# Minibinder variants against a bacterial nucleotidyltransferase

Target, a bacterial nucleotidyltransferase: MSKERFAERQGDVRDSAARLAEAVAEPESELVRDATIQRFEFTFEVVWKALKLYLERQGHECGGPRPTLKKAFAENLISSPGEADVWLQMLEDRHLISHAYDEALARRIYRNIVADYAPLLSAMAARIQALNWN

Starting binder: MSNLTPEKKAEILALFDELVALAESGASARAKYEMVKKLYFLMSYAELVFLINEGKPEEFKEITLRAIDEYDEEDDNEESNQ

The predicted pose of the binder on its target:
Amino acid sequence: MSKERFAERQGDVRDSAARLAEAVAEPESELVRDATIQRFEFTFEVVWKALKLYLERQGHECGGPRPTLKKAFAENLISSPGEADVWLQMLEDRHLISHAYDEALARRIYRNIVADYAPLLSAMAARIQALNWN
Amino acid sequence: MSNLTPEKKAEILALFDELVALAESGASARAKYEMVKKLYFLMSYAELVFLINEGKPEEFKEITLRAIDEYDEEDDNEESNQ
Repeated sequence: MSKERFAERQGDVRDSAARLAEAVAEPESELVRDATIQRFEFTFEVVWKALKLYLERQGHECGGPRPTLKKAFAENLISSPGEADVWLQMLEDRHLISHAYDEALARRIYRNIVADYAPLLSAMAARIQALNWN
Repeated sequence: MSNLTPEKKAEILALFDELVALAESGASARAKYEMVKKLYFLMSYAELVFLINEGKPEEFKEITLRAIDEYDEEDDNEESNQ
């Protein structure tokens, strides 16, 4: 993996988090929820994969999103046990979207995105921008 | 939401059709991912809501997420083959 490819992923993370932040700023509606959830899905994917890439550059093995998030906590990219729990909850909600999407689930996940996940993803996007590819 | 012109709506649907065709082609994972980024990052919020309303939200989501995975997989293979 090259420095240019990591810089590209840093940019994708920044852009995706910005689009999610725009979506959560809109008044809630059925269509806003669906659009926000799709932006959440994309943002979560590019964020955890950026963490995976960085951690593997540092010599760690990261087989999927859960090992990646646990390793990110162990390496202080995720700052606290409480924050780590929210990241794992985020992964669970991402999984639920793929398997059992309905109106009740959409409303619950949307509330979690607005309250917890979007701010956390925005903060991590900023942290990812500051990472050095050594 | 009401600020999309018929011309803009046709543009969005044409770009989506182009993405679908690209996803079904033998194009490189990079080319597919660049098209996904073009649509997803450059598409306005109103345009995304329109595409969802057109009844294609699951197809757009599937193509988008698969393009990310394929790009990462191709990138890993290229490095391991060096």

All complexes described here were modeled, and the binding outcomes are predictions drawn from them, not measurements.

## 1. Glu79Asp

The binder mutation Glu79Asp left predicted binding unchanged and was not kept. Both acids lay against target Met1 and hydrogen-bonded to its backbone, so the shorter side chain apparently had enough reach.

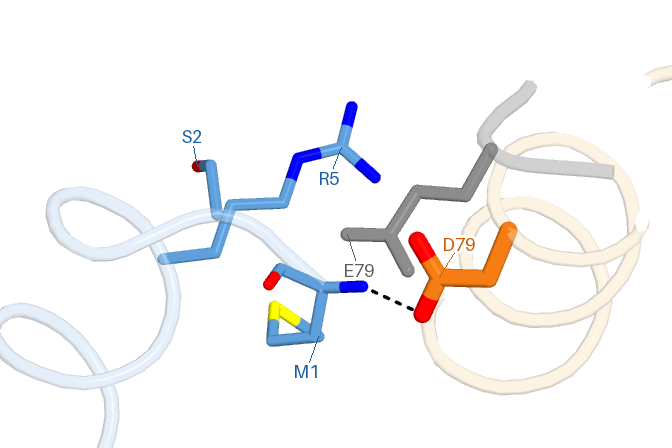
Glu79Asp, with the old side chain in gray, the new one in orange, and target Met1, Ser2 and Arg5 in blue. Only one of the repeated predictions is pictured each time, with dashes for its possible hydrogen bonds; the text follows the consensus of the predictions, so the two can differ.

## 2. Lys61Arg

Lys61Arg was predicted to improve binding, and this variant became the running best. Like lysine, arginine rested against target Glu41 and formed a salt bridge with it. Its broad guanidinium group may pair better with the carboxylate, though the contacts did not settle this. Elsewhere, the backbone of binder Tyr40 gained a hydrogen bond to target Arg39.

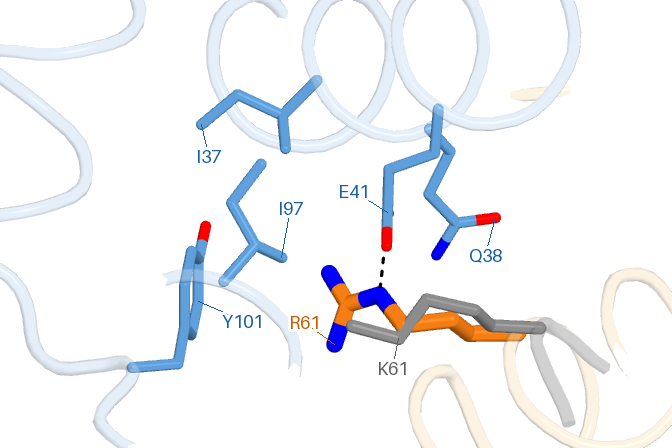
Lys61Arg near target Gln38, Glu41 and Ile97.

## 3. Gln82Asn

Gln82Asn was predicted to be neutral and was set aside. At the binder's C-terminus, neither amide made lasting contact with the target.

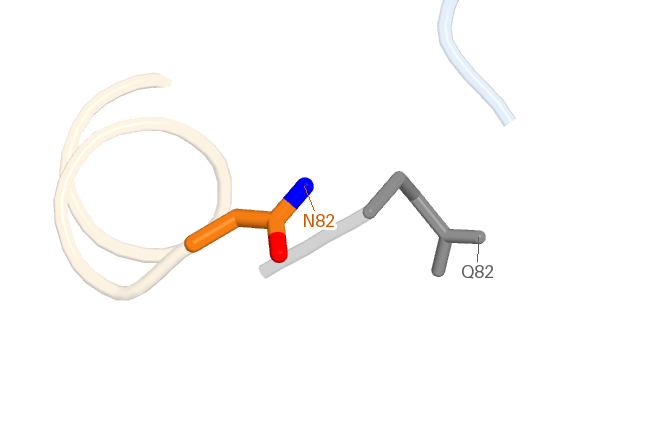
Gln82Asn, with the old binder overlaid on the new pose and no target residue near enough to draw.

## 4. Pro57Gly

With Pro57Gly, predicted binding was greatly improved, making this the running best. In the previous best, this helix 4 proline only grazed target Gln38, whereas glycine formed a backbone hydrogen bond to it. Removing the rigid ring may have let the backbone settle more favorably. The bond alone is an incomplete explanation, since proline also made one in the starting design.

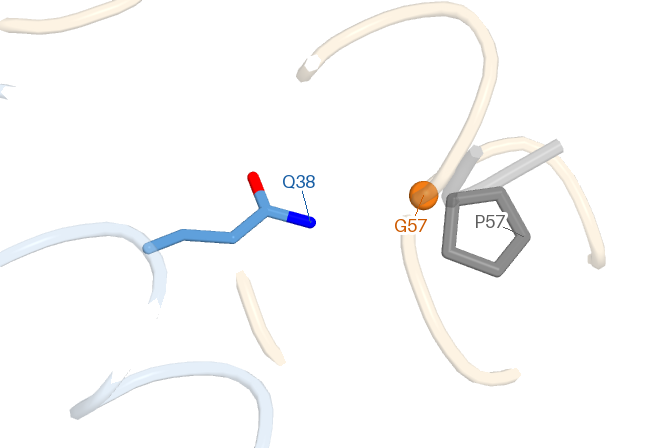
Pro57Gly beside target Gln38.

## 5. Gly57Asn

Gly57Asn was predicted to impair binding, so glycine stayed. Asparagine lost the backbone hydrogen bond to target Gln38 and only brushed that residue and Asp34. Together with the proline result, this suggested a close approach with little room for a side chain.

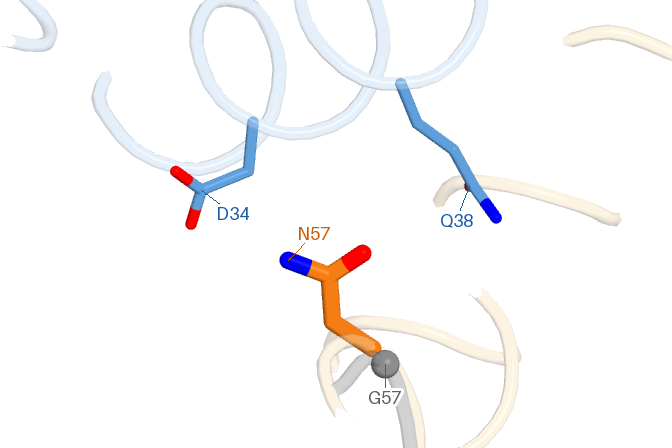
Gly57Asn near target Asp34 and Gln38.

## 6. Tyr40Asp, Leu48Val and Thr64Val

Combining Tyr40Asp, Leu48Val and Thr64Val sharply reduced predicted binding, and none was kept. In helix 2, Tyr40 had lain against target Arg39 and Phe42; aspartate gave up that packing while forming a salt bridge to Arg39. In helix 3, the shorter Val48 still reached target Ala35 but no longer Arg39. Val64 maintained contact with target Phe42, while binder Phe41 and Ile68 lost it. Poorer nonpolar packing was a plausible cause, but no single mutation could be blamed.

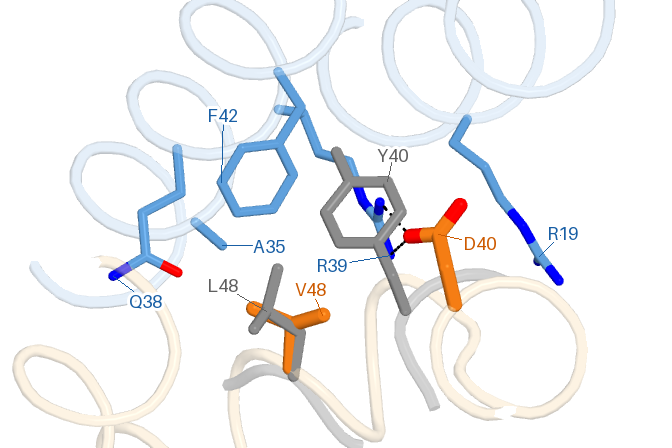
Tyr40Asp and Leu48Val among target Arg19, Ala35, Arg39 and Phe42.

## 7. Thr64Ser

Thr64Ser was predicted to be deleterious and was dropped. Both residues touched target Phe42 from helix 4. Serine lacks threonine's methyl group and may have covered the aromatic ring less fully. Farther away, binder Tyr71 lost a hydrogen bond to target Arg5.

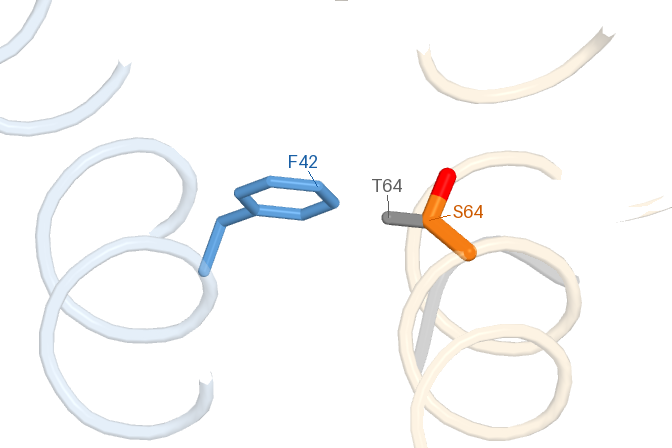
Thr64Ser next to target Phe42.

## 8. Tyr45Leu

After Tyr45Leu, predicted binding was about the same, and the running best stood. The helix 3 tyrosine had leaned on target Glu26 and hydrogen-bonded to it. Leucine instead nestled among target Glu22, Ala23, Glu26 and Arg39, with a backbone hydrogen bond to Glu22. These contacts may have offset the loss of the hydroxyl.

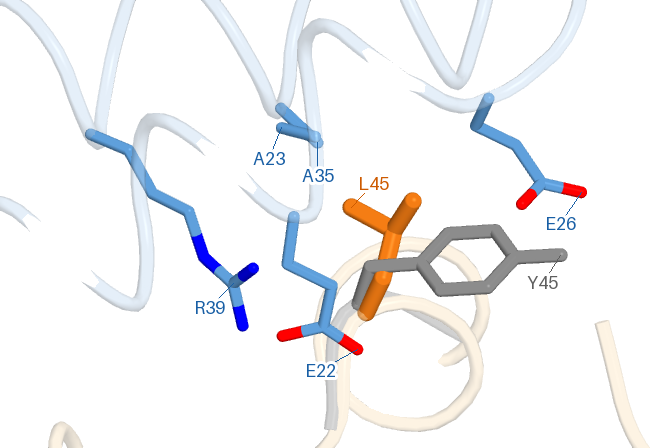
Tyr45Leu among target Glu22, Ala23, Glu26 and Arg39.

## 9. Asp76Leu

Asp76Leu had no clear effect on predicted binding and was not adopted. The helix 4 aspartate formed a salt bridge with target Lys52 but also sat near the like-charged Glu56. Leucine only skimmed Lys52, so the lost attraction and relieved repulsion may have canceled out.

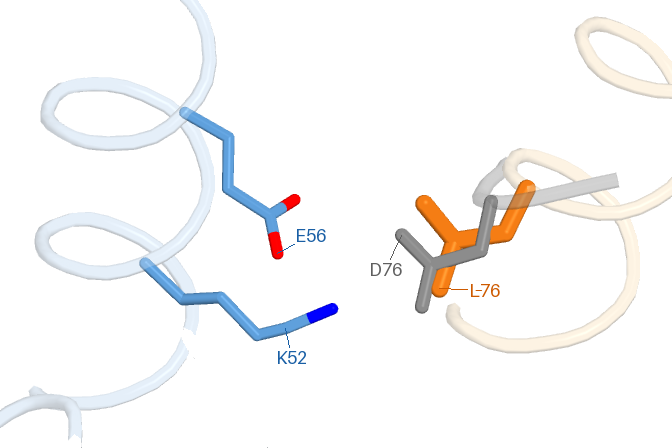
Asp76Leu near target Lys52 and Glu56.

## 10. Tyr33Gln

Tyr33Gln was predicted to impair binding severely, so tyrosine remained. It had reached from helix 2 to hydrogen-bond with target Asp12, whereas glutamine made only glancing contact with target Glu8 and Arg9. Glutamine can also donate hydrogen bonds, but it probably lacked the reach and rigid bulk that suited this site.

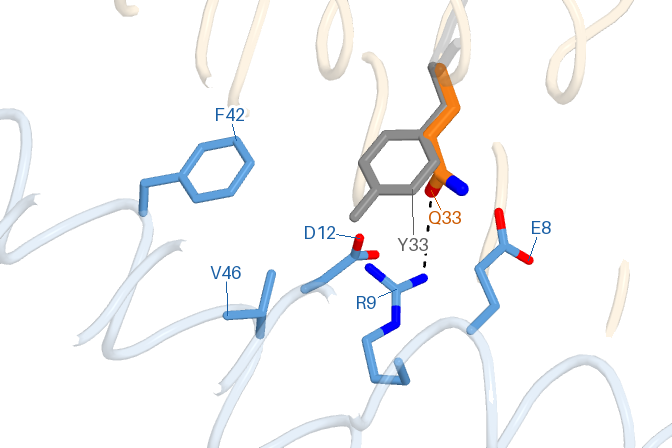
Tyr33Gln with target Glu8, Arg9, Asp12 and Phe42.

## 11. Arg61Met

Predicted binding was essentially unchanged by Arg61Met, and arginine was retained. Methionine stayed against target Gln38 and lost the salt bridge to Glu41, but it also removed a positive charge near target Arg94. That trade may explain why a long, uncharged side chain did as well.

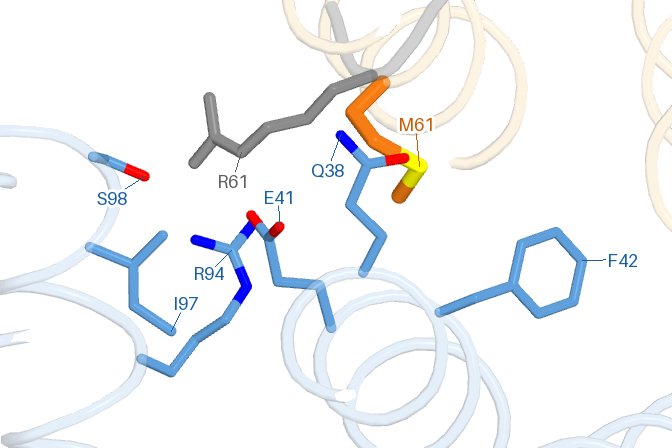
Arg61Met among target Gln38, Glu41 and Arg94.

## 12. Tyr40Asp, Phe41Trp and Leu42Arg

Together, Tyr40Asp, Phe41Trp and Leu42Arg were predicted to be strongly deleterious, and the variant was discarded. Binder Phe41 had fitted against target Asp15, Ser16 and Phe42; the bulkier tryptophan lay against Arg19 instead. Binder Asp40 paired with target Arg19 and still touched Phe42, but lost Arg39. Binder Arg42 made no persistent contact. Disrupted aromatic packing along helix 2 was a likely cause, though the three effects could not be separated.

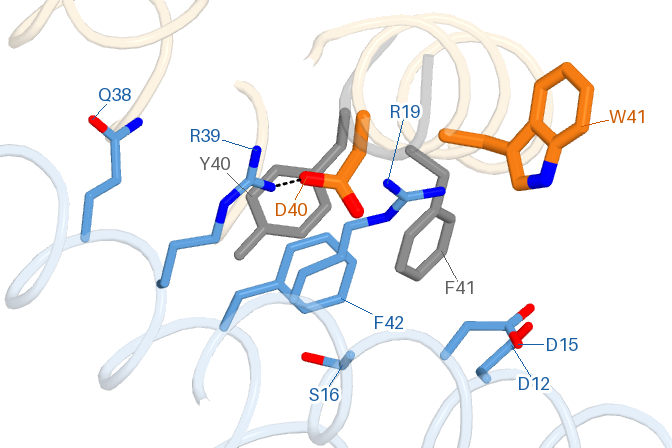
Phe41Trp and Tyr40Asp with target Asp15, Ser16, Arg19, Arg39 and Phe42.

## 13. Val36Ala

Val36Ala was predicted to be neutral and was not carried forward. The helix 2 valine had scarcely reached target Phe42, so little seemed to be lost when alanine fell out of contact.

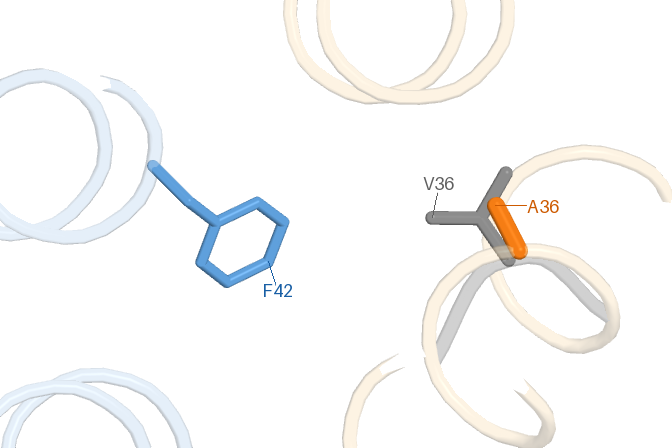
Val36Ala near target Phe42.

## 14. Tyr40His, Leu42Glu and Tyr45Leu

The variant with Tyr40His, Leu42Glu and Tyr45Leu was predicted to improve binding and became the running best. Binder His40 kept a ring against target Phe42 but left Arg39, which binder Leu45 now contacted along with target Ala23 and Glu26. Binder Leu42 had grazed target Arg19; glutamate had no stable partner, although its charge may have suited that neighborhood. Tyr45Leu alone had been neutral, so the gain presumably involved the other mutations or their combination with it.

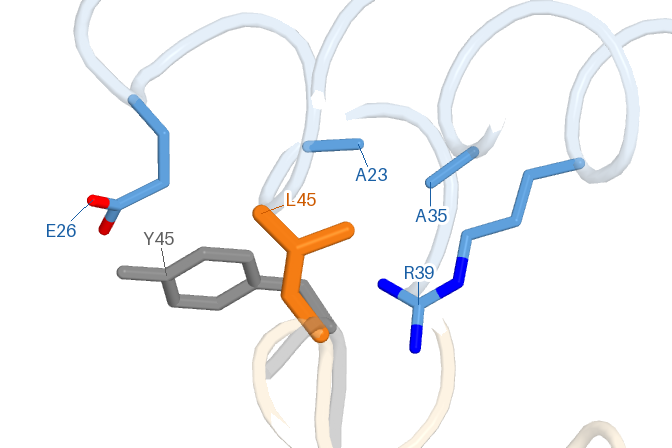
Tyr45Leu among target Ala23, Glu26, Ala35 and Arg39.

## 15. Asp72Ile

Asp72Ile left predicted binding much as it was and was not kept. In helix 4, isoleucine gave up the salt bridge to target Arg9 but lay against both Arg9 and Lys49. Contact with the long aliphatic stems of these basic residues may have compensated.

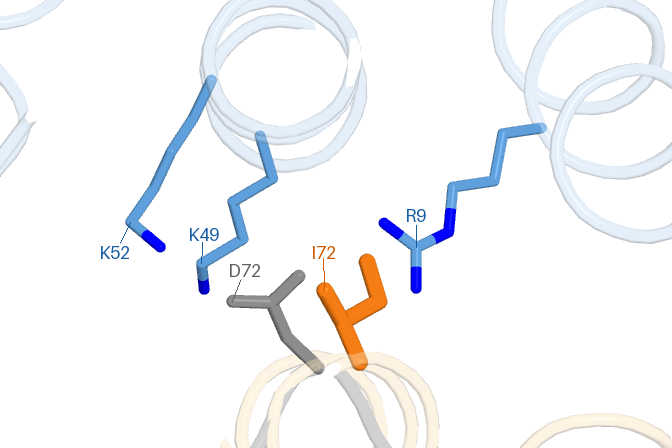
Asp72Ile beside target Arg9, Lys49 and Lys52.

## 16. Asp75Phe

For Asp75Phe, the predicted effect was neutral, and aspartate stayed. Phenylalanine lost the salt bridges from helix 4 to target Arg5 and Arg9 but remained against Arg5. These ion pairs may have contributed little, or the ring's contact with arginine may have replaced them.

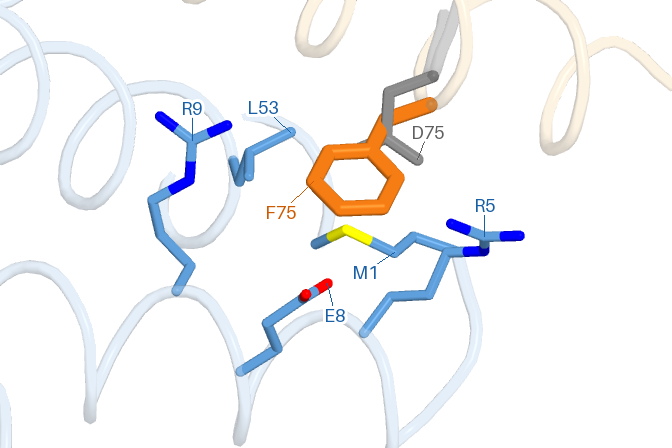
Asp75Phe near target Arg5, Glu8 and Arg9.

## Overall best and what the predictions favor

The overall best was variant 14, carrying Tyr40His, Leu42Glu, Tyr45Leu, Pro57Gly and Lys61Arg. Its interface was modeled with confidence, and its predicted binding was far better than the starting binder's.

Final binder: MSNLTPEKKAEILALFDELVALAESGASARAKYEMVKKLHFEMSLAELVFLINEGKGEEFREITLRAIDEYDEEDDNEESNQ

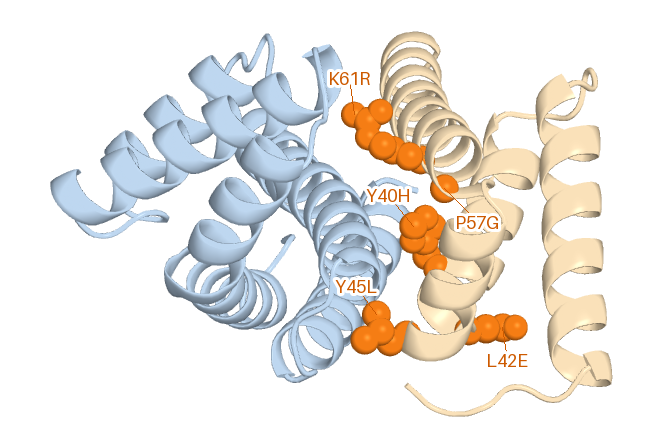
The final complex, with the target in pale blue, the binder in pale orange, and side chains that differ from the start as orange spheres.

The predictions most clearly favor tyrosine at binder position 33, reaching target Asp12, and glycine at 57, with its backbone against target Gln38. They also favor close packing around target Phe42 and Arg39. Threonine is preferred to serine at 64, while a ring at 40, phenylalanine at 41 and leucine at 48 are supported only by combined mutations. At 61, near target Glu41, arginine is favored over lysine, though methionine serves about equally. Position 45 accepts tyrosine or leucine.

The predictions argue against glutamine at 33, proline or asparagine at 57 and, less certainly, aspartate at 40. The acids at 72, 75 and 76 were each replaceable, suggesting that shape fit and well-placed hydrogen bonds matter more on this target than any one of those salt bridges.